# Reading an antibody interface on a Deinococcus acetyltransferase-like protein

The starting design is an antibody Fv that sits against the strands and neighbouring loops of an acetyltransferase-like protein from Deinococcus. Every structure and binding change here comes from a predictive model, and none from the lab.

Target sequence: MTGDLQVRNDAAQSRYELTQGGEVLGYAEYEAQGDTLDFTHTQVSEEHQGEGLGERLVRGALDDVRAQGQKVIASCPFVGSFIRKHAEYGDLLA

Starting design: VH: QVQLKESGPGLVAPSQSLSITCTVSGLSLTRYRFNWVRQPPGKGLEWLGMILSPRLKDYNSTLKSRLSISKDNSKSQIFLKMNSLQTIDDARYYCVRPEDGRKYDMYWGQGTLVTVSA VL: QAVVTQESALTTSPGETVTLTCRSSTGALTNRLRANWVQEKPDHLFTGLIGAKGNRLPGVPARFSGSLIGDKAALTITGAQTEDEAIYFCALQVGTPLVFGGGTKLTVL

A model of the two together, with the target as the first chain:
């Protein structure tokens, strides 16, 4: 059982975090450029779960970007690949 | 004020394991990435690995099979274990907290010297 | 894998301005990816000087500044002091690994 996975923005450290029970399992670093977030690096735990932690993290991050009215630059290949696979996020590209 | 202090065995016999403890004060371990770095005598600096959480770690690819990094948040301690030491592992070993995307300083411990004696 | 290159040694005099540089082999240093600068004084004492956003760390004298010059990171000491004689390392945080330059030995005569 995966427990309660959450995605949150840690603005002080300029990264979105995937957490479970307070433990950070992955993060997506960004550089803010006005109201555009340039995602530069993504790292996730090698934990063996069927849910794809990296995709869960990026989905949560992009959902929050949309909620904040922001745009995205996908310098990180993982985020770029995710957006290509999930066209509903294409409108976030700056 | 953030302080990092390494303690280790000093002298290790060849083929034995190294264990080093980094004790952290002035900062919670739970939200910061910590690194292990070493400096062999007369040489440059080499990154060994990092830990952010028990399930989020990474290691220098050439040393990965011999390294284990862990931490105990309740004791404010970070641990480095390295197996199968040889004289090429002679170095001063440092615990380092680098900047994580914001204005955090790169804090260094004083380092602990490890000598592998035949 | 990045290789970080620095001058091996530089000499200056008290009161002079000196600039140390740092270059990455695998990518240009840019406004979004900068170097940290660290000072090593005798007996292996490392002290951070400049963070990756070009910020001077607390307690670091105002004569130290970090910048980008073209595709390189630069550490400038304006009005060098004799106590600035040290080895200066450039460090890149590229994703997870720290990648260090070989260090520049600064002599102040």
């Amino acid at each position: 059982m995966t427990g309660d996975l959450q995605v949150r923005n840690d603005a002080a450290q300029s990264r979105y975090e995937l957490t479970q029970g307070g433990e950070v399992l992955g993060y997506a670093e960004y550089e803010a450029q006005g109201d555009t977030l340039d995602f530069t690096h993504t790292q996730v735990s090698e934990e063996h779960q069927g849910e794809g932690l990296g995709e869960r993290l990026v989905r949560g991050a992009l959902d929050d970007v949309r909620a904040q009215g922001q745009k995205v630059i996908a310098s990180c290949p993982f985020v770029g690949s995710f957006i290509r696979k999930h066209a509903e996020y294409g409108d976030l590209l700056a | 004020q953030v302080q990092l202090k390494e303690s280790g065995p000093g002298l290790v016999a060849p083929s034995q394991s190294l264990s080093i403890t980094c004790t952290v004060s002035g900062l919670s371990l739970t939200r910061y990435r910590f690194n292990w770095v070493r400096q062999p005598p007369g040489k440059g600096l080499e990154w060994l690995g990092m830990i952010l959480s028990p399930r989020l770690k990474d290691y220098n690819s050439t040393l990965k099979s011999r390294l284990s990094i862990s931490k105990d948040n309740s004791k404010s301690q970070i641990f480095l274990k390295m197996n199968s030491l040889q004289t090429i592992d002679d170095a001063r070993y440092y615990c380092v907290r680098p900047e994580d995307g914001r204005k955090y300083d790169m804090y260094w411990g004083q380092g602990t010297l490890v000598t592998v004696s035949a | 894998q990045a290789v970080v290159t620095q001058e091996s040694a530089l000499t200056t005099s008290p009161g002079e301005t000196v600039t140390l540089t740092c270059r990455s082999s695998t990518g240009a240093l840019t406004n979004r990816l900068r170097a940290n600068w660290v000072q090593e004084k005798p007996d292996h004492l490392f002290t951070g000087l400049i963070g990756a956003k070009g910020n001077r760390l607390p307690g670091v004298p105002a004569r130290f500044s970090g910048s980008l010059i073209g595709d390189k990171a630069a550490l400038t000491i304006t009005g060098a002091q004799t106590e600035d004689e040290a080895i200066y390392f450039c460090a890149l945080q590229v994703g997870t690994p720290l990648v260090f330059g070989g260090g520049t030995k600064l002599t102040v005569l």

Antibody residues carry H: or L: for the heavy or light chain and are numbered sequentially along each chain. Residues without a prefix are the target's.

Heavy CDR1 forms salt bridges with D10, E17 and E29, heavy CDR2 lies along the strand from E23 to Y27, and heavy CDR3 rests near Q13. The light chain reaches E31, D38, H41 and Q43. Each step is made on the current lead, the best design so far, and compared with it.

## The heavy-chain loops and their light-chain neighbours

H:R31 in CDR1 forms salt bridges with D10 and E17, H:L56 in CDR2 covers V24 to Y27, and L:T96 in light CDR3 hydrogen-bonds to H41 and Q43. How would you describe the impact of H:R31D/H:L56I/L:T96E on predicted binding?

Strongly negative, most likely. The model cannot place the variant with confidence. An aspartate facing D10 and E17 plausibly turns attraction into repulsion, though the three substitutions cannot be judged separately.

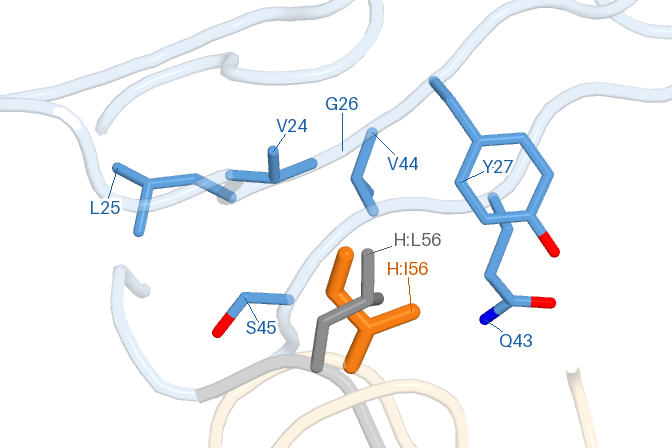
H:L56I beside V24 to Y27 and Q43 to S45, with the old side chain gray, the new one orange and target residues blue. Only one of the repeated predictions is pictured each time, with dashes for its possible hydrogen bonds; some don't hold up in repeat predictions, and the text doesn't count them.

H:L52 in CDR2 rests against V24 and Y27, while H:D100 in CDR3 only grazes Q13 and R15. Should H:L52I/H:D100M be considered a downgrade from the current lead?

Yes, a predicted downgrade, with no reliable pose. Isoleucine branches closer to the backbone and may fit differently, while methionine removes a charge near R15. Either could matter.

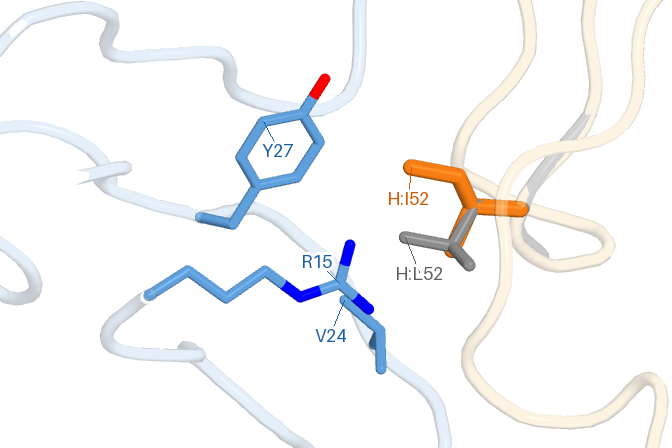
H:L52I with R15, V24 and Y27.

H:R33 in CDR1 pairs with E29 and hydrogen-bonds to Y27. H:S53 in CDR2 hydrogen-bonds to E23 and the V24 backbone, and L:G95 brushes H41. Is H:R33Y/H:S53K/L:G95N predicted to bind more tightly than the current lead?

No, far less tightly, and its placement is uncertain. Tyrosine cannot supply a positive charge to E29, which is one possible cause.

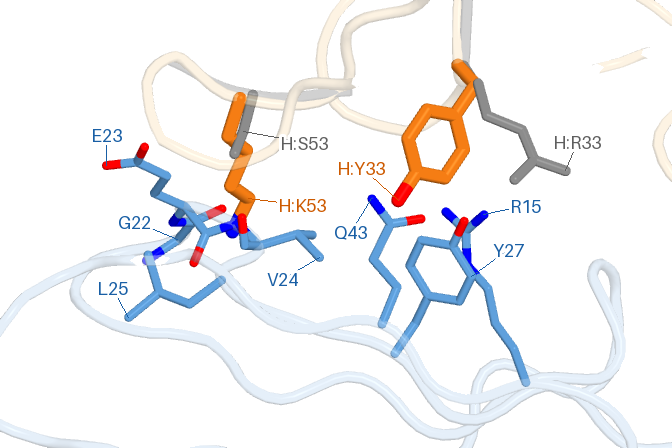
H:R33Y/H:S53K on the earlier design's pose, with R15, E23, V24 and Y27.

H:P54 in CDR2 leans on E23, H:D100 grazes Q13 and R15, and H:R102 in CDR3 lies against Q13 and S14. What impact would you expect from H:P54G/H:D100G/H:R102F?

Negligible, most likely, so the current lead stays. H:G54 hydrogen-bonds to E23 through its backbone, H:G100 skims Q13, and H:F102 finds no steady partner. L:R34 gains a salt bridge with E31 as H:S53 loses E23, so gains and losses may cancel.

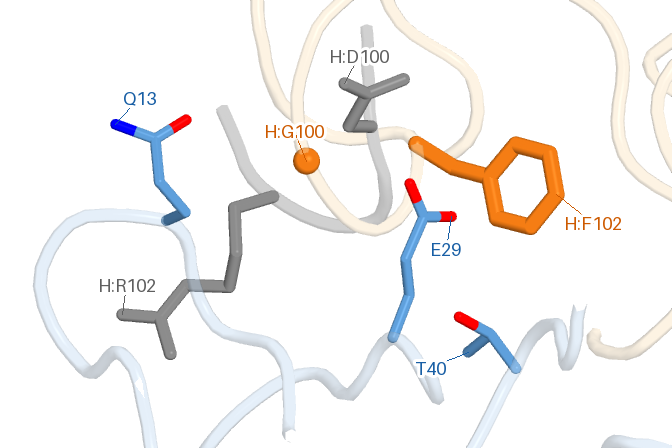
H:R102F/H:D100G with Q13, E29 and T40, the old binder overlaid on the new pose.

Within CDR2, H:S53 bonds to E23 and V24, H:L56 covers V24 to Y27, and H:D58 lightly touches Q43. Would H:S53D/H:L56F/H:D58E be a downgrade?

Yes, a large predicted downgrade, without a trustworthy pose. Aspartate may be repelled by E23, and phenylalanine may be too bulky for the leucine's space.

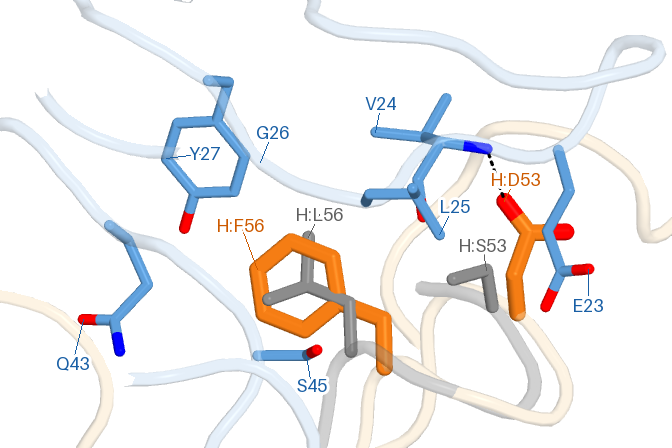
H:L56F/H:S53D with E23 to Y27, Q43 and S45.

H:R55 in CDR2 forms a salt bridge with E23, hydrogen-bonds to Q20 and leans on L25. Next to it, H:L56 covers V24 to Y27, V44 and S45. Does the model have H:R55Y/H:L56I binding more tightly?

Yes, more tightly, and this becomes the current lead. H:Y55 lies against E23, L25, E47 and H48, while H:I56 keeps much of the leucine's footprint and adds Q43. A ring spanning strand and loop may be worth more than an exposed salt bridge, although the credit belongs to the pair. H:L56I also appeared in the first step, which suggests that its companions caused the loss there.

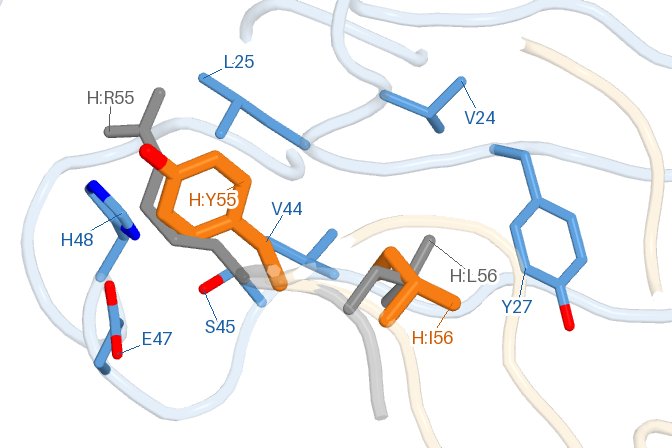
H:R55Y/H:L56I with V24, L25, Y27, V44, S45, E47 and H48.

H:I56 now sits against V24, L25, Y27, Q43 and V44, and L:T96 hydrogen-bonds to H41. How would you describe the predicted impact of H:I56F/L:T96A?

Strongly negative, most likely, with no dependable pose. Both variants with phenylalanine at H:56 fare badly, consistent with a site sized for an aliphatic side chain. Alanine also removes the hydroxyl available to H41, so the cause remains open.

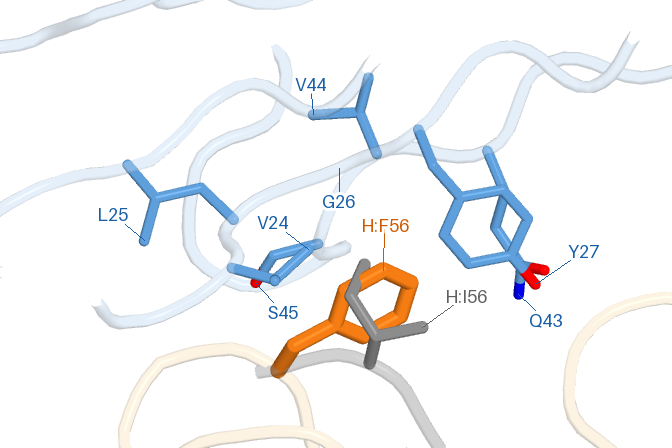
H:I56F with V24 to Y27 and Q43 to S45.

H:M50 in CDR2 brushes Y27 and Q43, H:S53 hydrogen-bonds to the V24 backbone, and L:L33 in light CDR1 has no steady target contact. Should H:M50V/H:S53R/L:L33Y count as a downgrade?

Yes, a steep one in the prediction, and the model settles on no clear pose. Lysine, aspartate and arginine at H:53 have each appeared in much poorer variants. Charge may be unwelcome there, although none was tried alone.

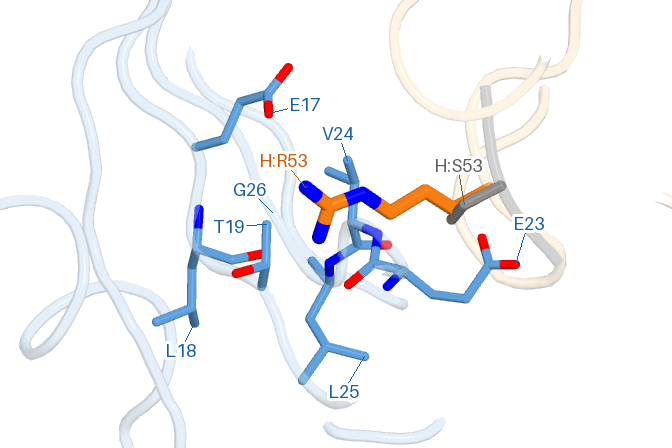
H:S53R on the earlier design's pose, with E17 to T19 and E23 to G26.

H:L52 now contacts R15 as well as V24 and Y27. H:D100 grazes Q13 and R15, and L:G95 brushes H41. Is H:L52T/H:D100T/L:G95L expected to bind more tightly?

No, much less tightly, and its position is unresolved. Threonine at H:52 offers less hydrophobic surface to V24 and Y27, while replacing a glycine could strain light CDR3.

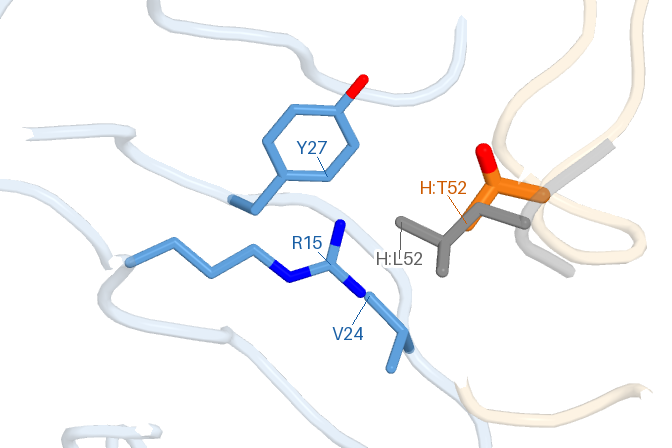
H:L52T with R15, V24 and Y27.

## Heavy CDR1, CDR3 and the surface around R15

H:Y32 in CDR1 rests on Q13, H:R33 bonds to Y27 and E29, and H:R102 just reaches A12. What is the predicted impact of H:Y32L/H:R33K/H:R102P?

Positive, most likely, and all three substitutions carry forward. H:L32 only skims Q13 and R15, while H:K33 keeps the E29 salt bridge and lies against Y27. H:P102 settles on A12 and Q13, and H:K103 gains a backbone hydrogen bond with A12. Proline may hold CDR3 in a shape that suits this part of the target, though its contribution is not isolated.

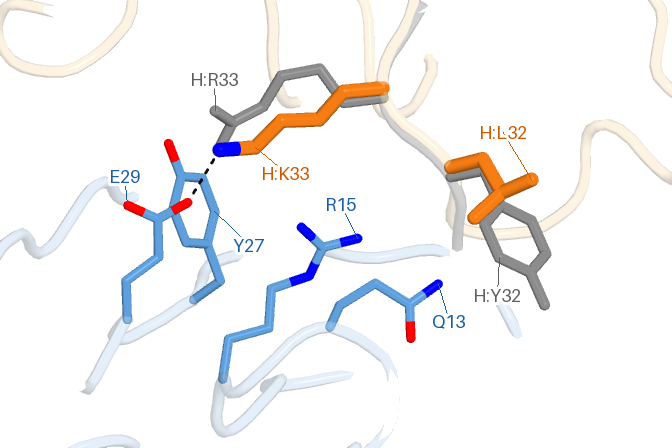
H:R33K/H:Y32L with Q13, R15, Y27 and E29.

In this lead, H:R31 pairs with E17 and leans on V24, while H:D100 rests on Q13 and forms a salt bridge with R15. Is H:R31G/H:D100M a downgrade?

Yes, a large predicted downgrade. H:G31 retains only a backbone hydrogen bond to R15, H:M100 has no steady contact, and H:K103 loses A12. Removing both salt bridges is a likely explanation.

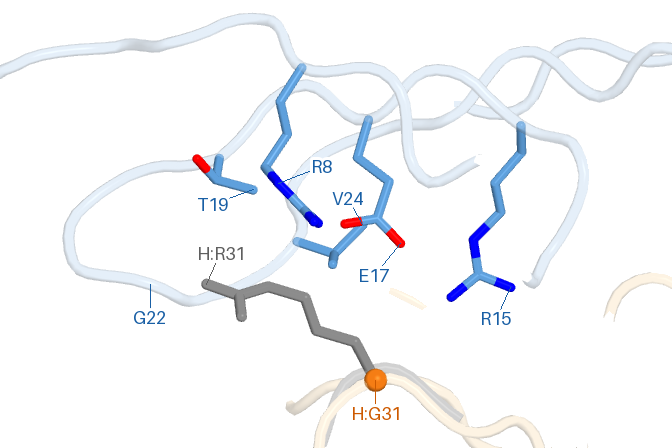
H:R31G with R8, R15, E17, T19, G22 and V24.

H:L52 contacts R15, V24 and Y27, and H:D100 pairs with R15. On this newer lead, is H:L52I/H:D100M predicted to bind more tightly?

No, less tightly. H:I52 keeps the same partners, but H:M100 merely brushes Q13, and H:K33 loses both Y27 and E29. The loss seems to lie more in the charged network than in the packing at H:52.

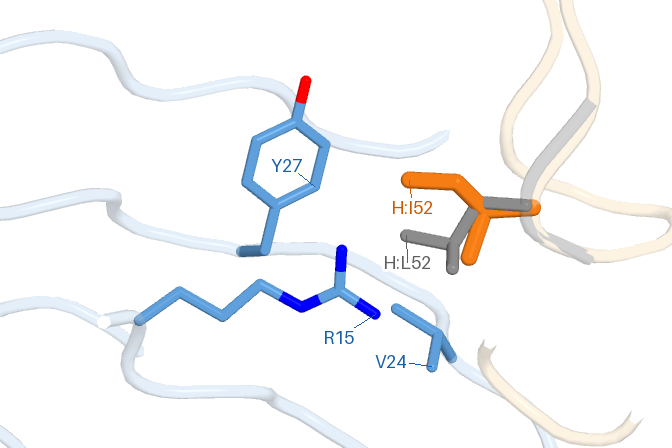
H:L52I beside R15, V24 and Y27.

H:R31 and H:D100 hold their salt bridges to E17 and R15, while L:L29 in light CDR1 has no steady target contact. How would you expect H:R31G/H:D100M/L:L29I to affect binding?

Negatively, most likely. Both salt bridges disappear, and L:I29 stays clear of the target. The predicted drop is milder than without L:L29I. H:K33 gains a hydrogen bond to Y27 and L:R32 reaches T40, but no direct contact explains the role of L:I29.

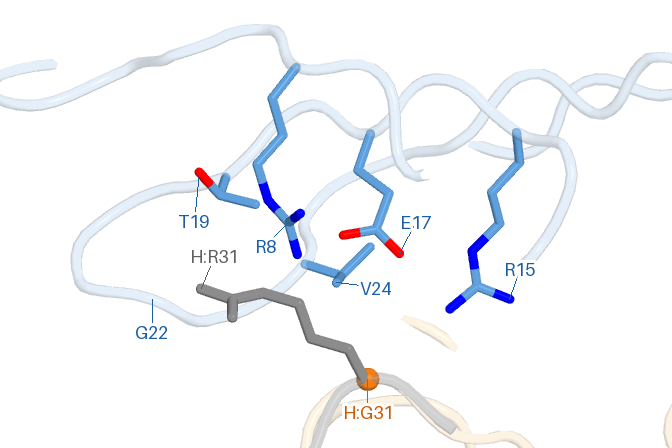
H:R31G beside R8, R15, E17, T19, G22 and V24.

H:D100 touches Q13 and pairs with R15, whereas L:N31 in light CDR1 has no regular partner. Should H:D100M/L:N31D be considered a downgrade?

Yes, a predicted downgrade. H:M100 makes no steady contact, L:D31 grazes the like-charged E31, and H:P102 and H:K103 lose A12. Every variant with H:D100M has fallen behind, whatever its companions. Since glycine was tolerated in an earlier combination, the trouble may be a long hydrophobic side chain in a polar spot as much as the missing charge.

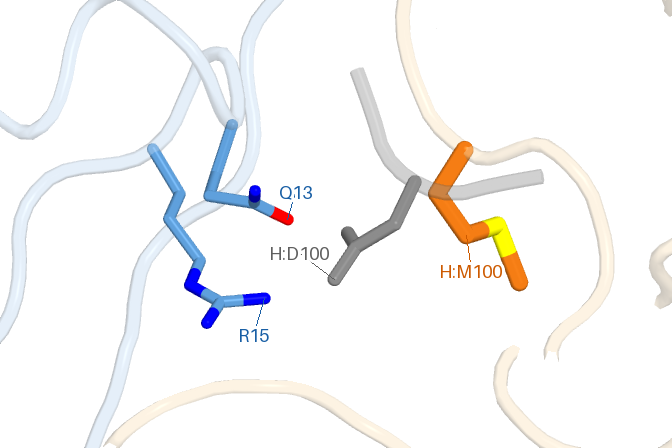
H:D100M with Q13 and R15.

## Heavy CDR2 beside V24

H:S53 lies against V24 and hydrogen-bonds to its backbone. In CDR3, H:G101 skims A12 to S14 and H:Y104 rests on Q13. Is H:S53Y/H:G101S/H:Y104F modelled to bind more tightly?

Yes, more tightly, making it the current lead. H:Y53 lies against E17 and V24 and hydrogen-bonds to R15 and E17. H:S101 has no steady contact and H:F104 only brushes Q13, so the tyrosine is the likeliest contributor. Its uncharged ring can cover V24 while its hydroxyl serves both an acidic and a basic neighbour. The position evidently has room for a large side chain.

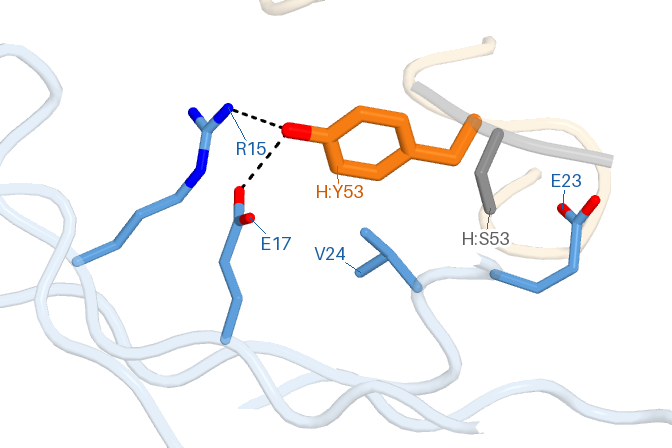
H:S53Y with R15, E17, E23 and V24.

H:L52 rests on R15 and Y27, and H:Y53 bonds to R15 and E17. H:D100 now sits near the like-charged E29, without its R15 salt bridge. What is the predicted impact of H:L52I/H:Y53S/H:D100M?

Strongly negative, most likely. H:S53 returns to V24 and gives up R15 and E17. H:I52 contacts R15, V24 and Y27, H:M100 has no steady partner, and H:K33 again loses E29. The drop is larger than H:L52I/H:D100M caused on the previous lead, which supports a role for H:Y53.

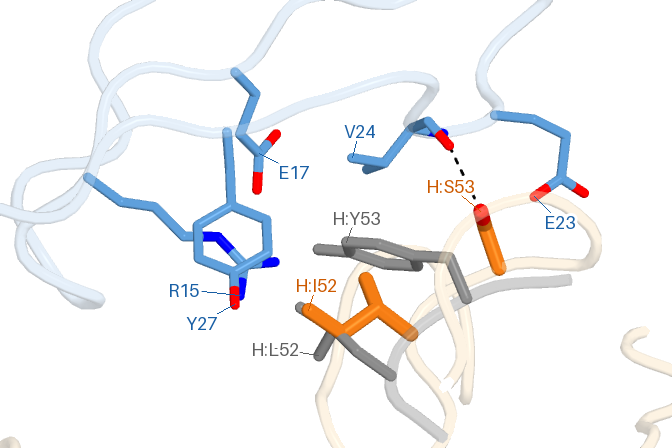
H:Y53S/H:L52I with R15, E17, E23, V24 and Y27.

## What this target asks of a binder

The best design overall is the lead formed by H:S53Y/H:G101S/H:Y104F, which also carries H:R55Y/H:L56I and H:Y32L/H:R33K/H:R102P. It is predicted to bind far better than the start, with a confidently modelled interface.

Final design: VH: QVQLKESGPGLVAPSQSLSITCTVSGLSLTRLKFNWVRQPPGKGLEWLGMILYPYIKDYNSTLKSRLSISKDNSKSQIFLKMNSLQTIDDARYYCVRPEDSPKFDMYWGQGTLVTVSA VL: QAVVTQESALTTSPGETVTLTCRSSTGALTNRLRANWVQEKPDHLFTGLIGAKGNRLPGVPARFSGSLIGDKAALTITGAQTEDEAIYFCALQVGTPLVFGGGTKLTVL

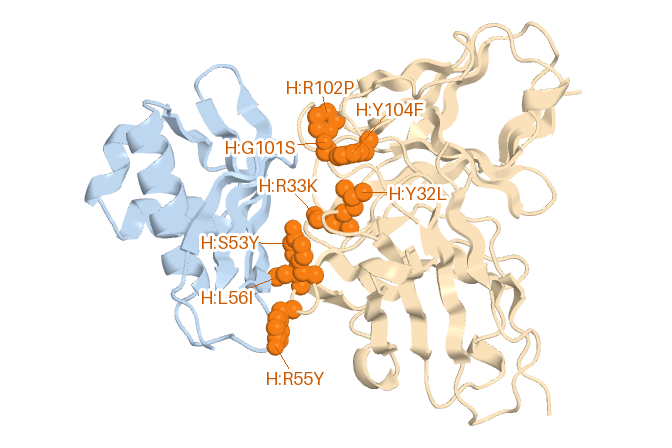
The whole final complex, with the target pale blue, the binder pale orange and side chains that differ from the start as orange spheres.

The predictions favor a heavy CDR2 with uncharged side chains against the target's strands. That means leucine at H:52 on R15 and Y27, tyrosine at H:53 reaching R15, E17 and V24, tyrosine at H:55 spanning L25 to H48, and isoleucine at H:56 against L25, Y27 and Q43.

Around this patch, they favor positive charges facing the target's acids: H:R31 for D10 and E17, H:K33 for E29, framework H:K64 for E46, L:R32 for D38 and L:K53 for E31. L:T96 supplies hydrogen bonds to H41 and Q43, and the best design keeps aspartate at H:100 and proline at H:102.

Because the substitutions came in groups, the cautions are inferences. The predictions disfavor losing the positive charge at H:31 or H:33, a charged side chain at H:53, a beta-branched one at H:52, phenylalanine at H:56, replacement of L:G95 or L:T96 and, most repeatedly, methionine at H:100.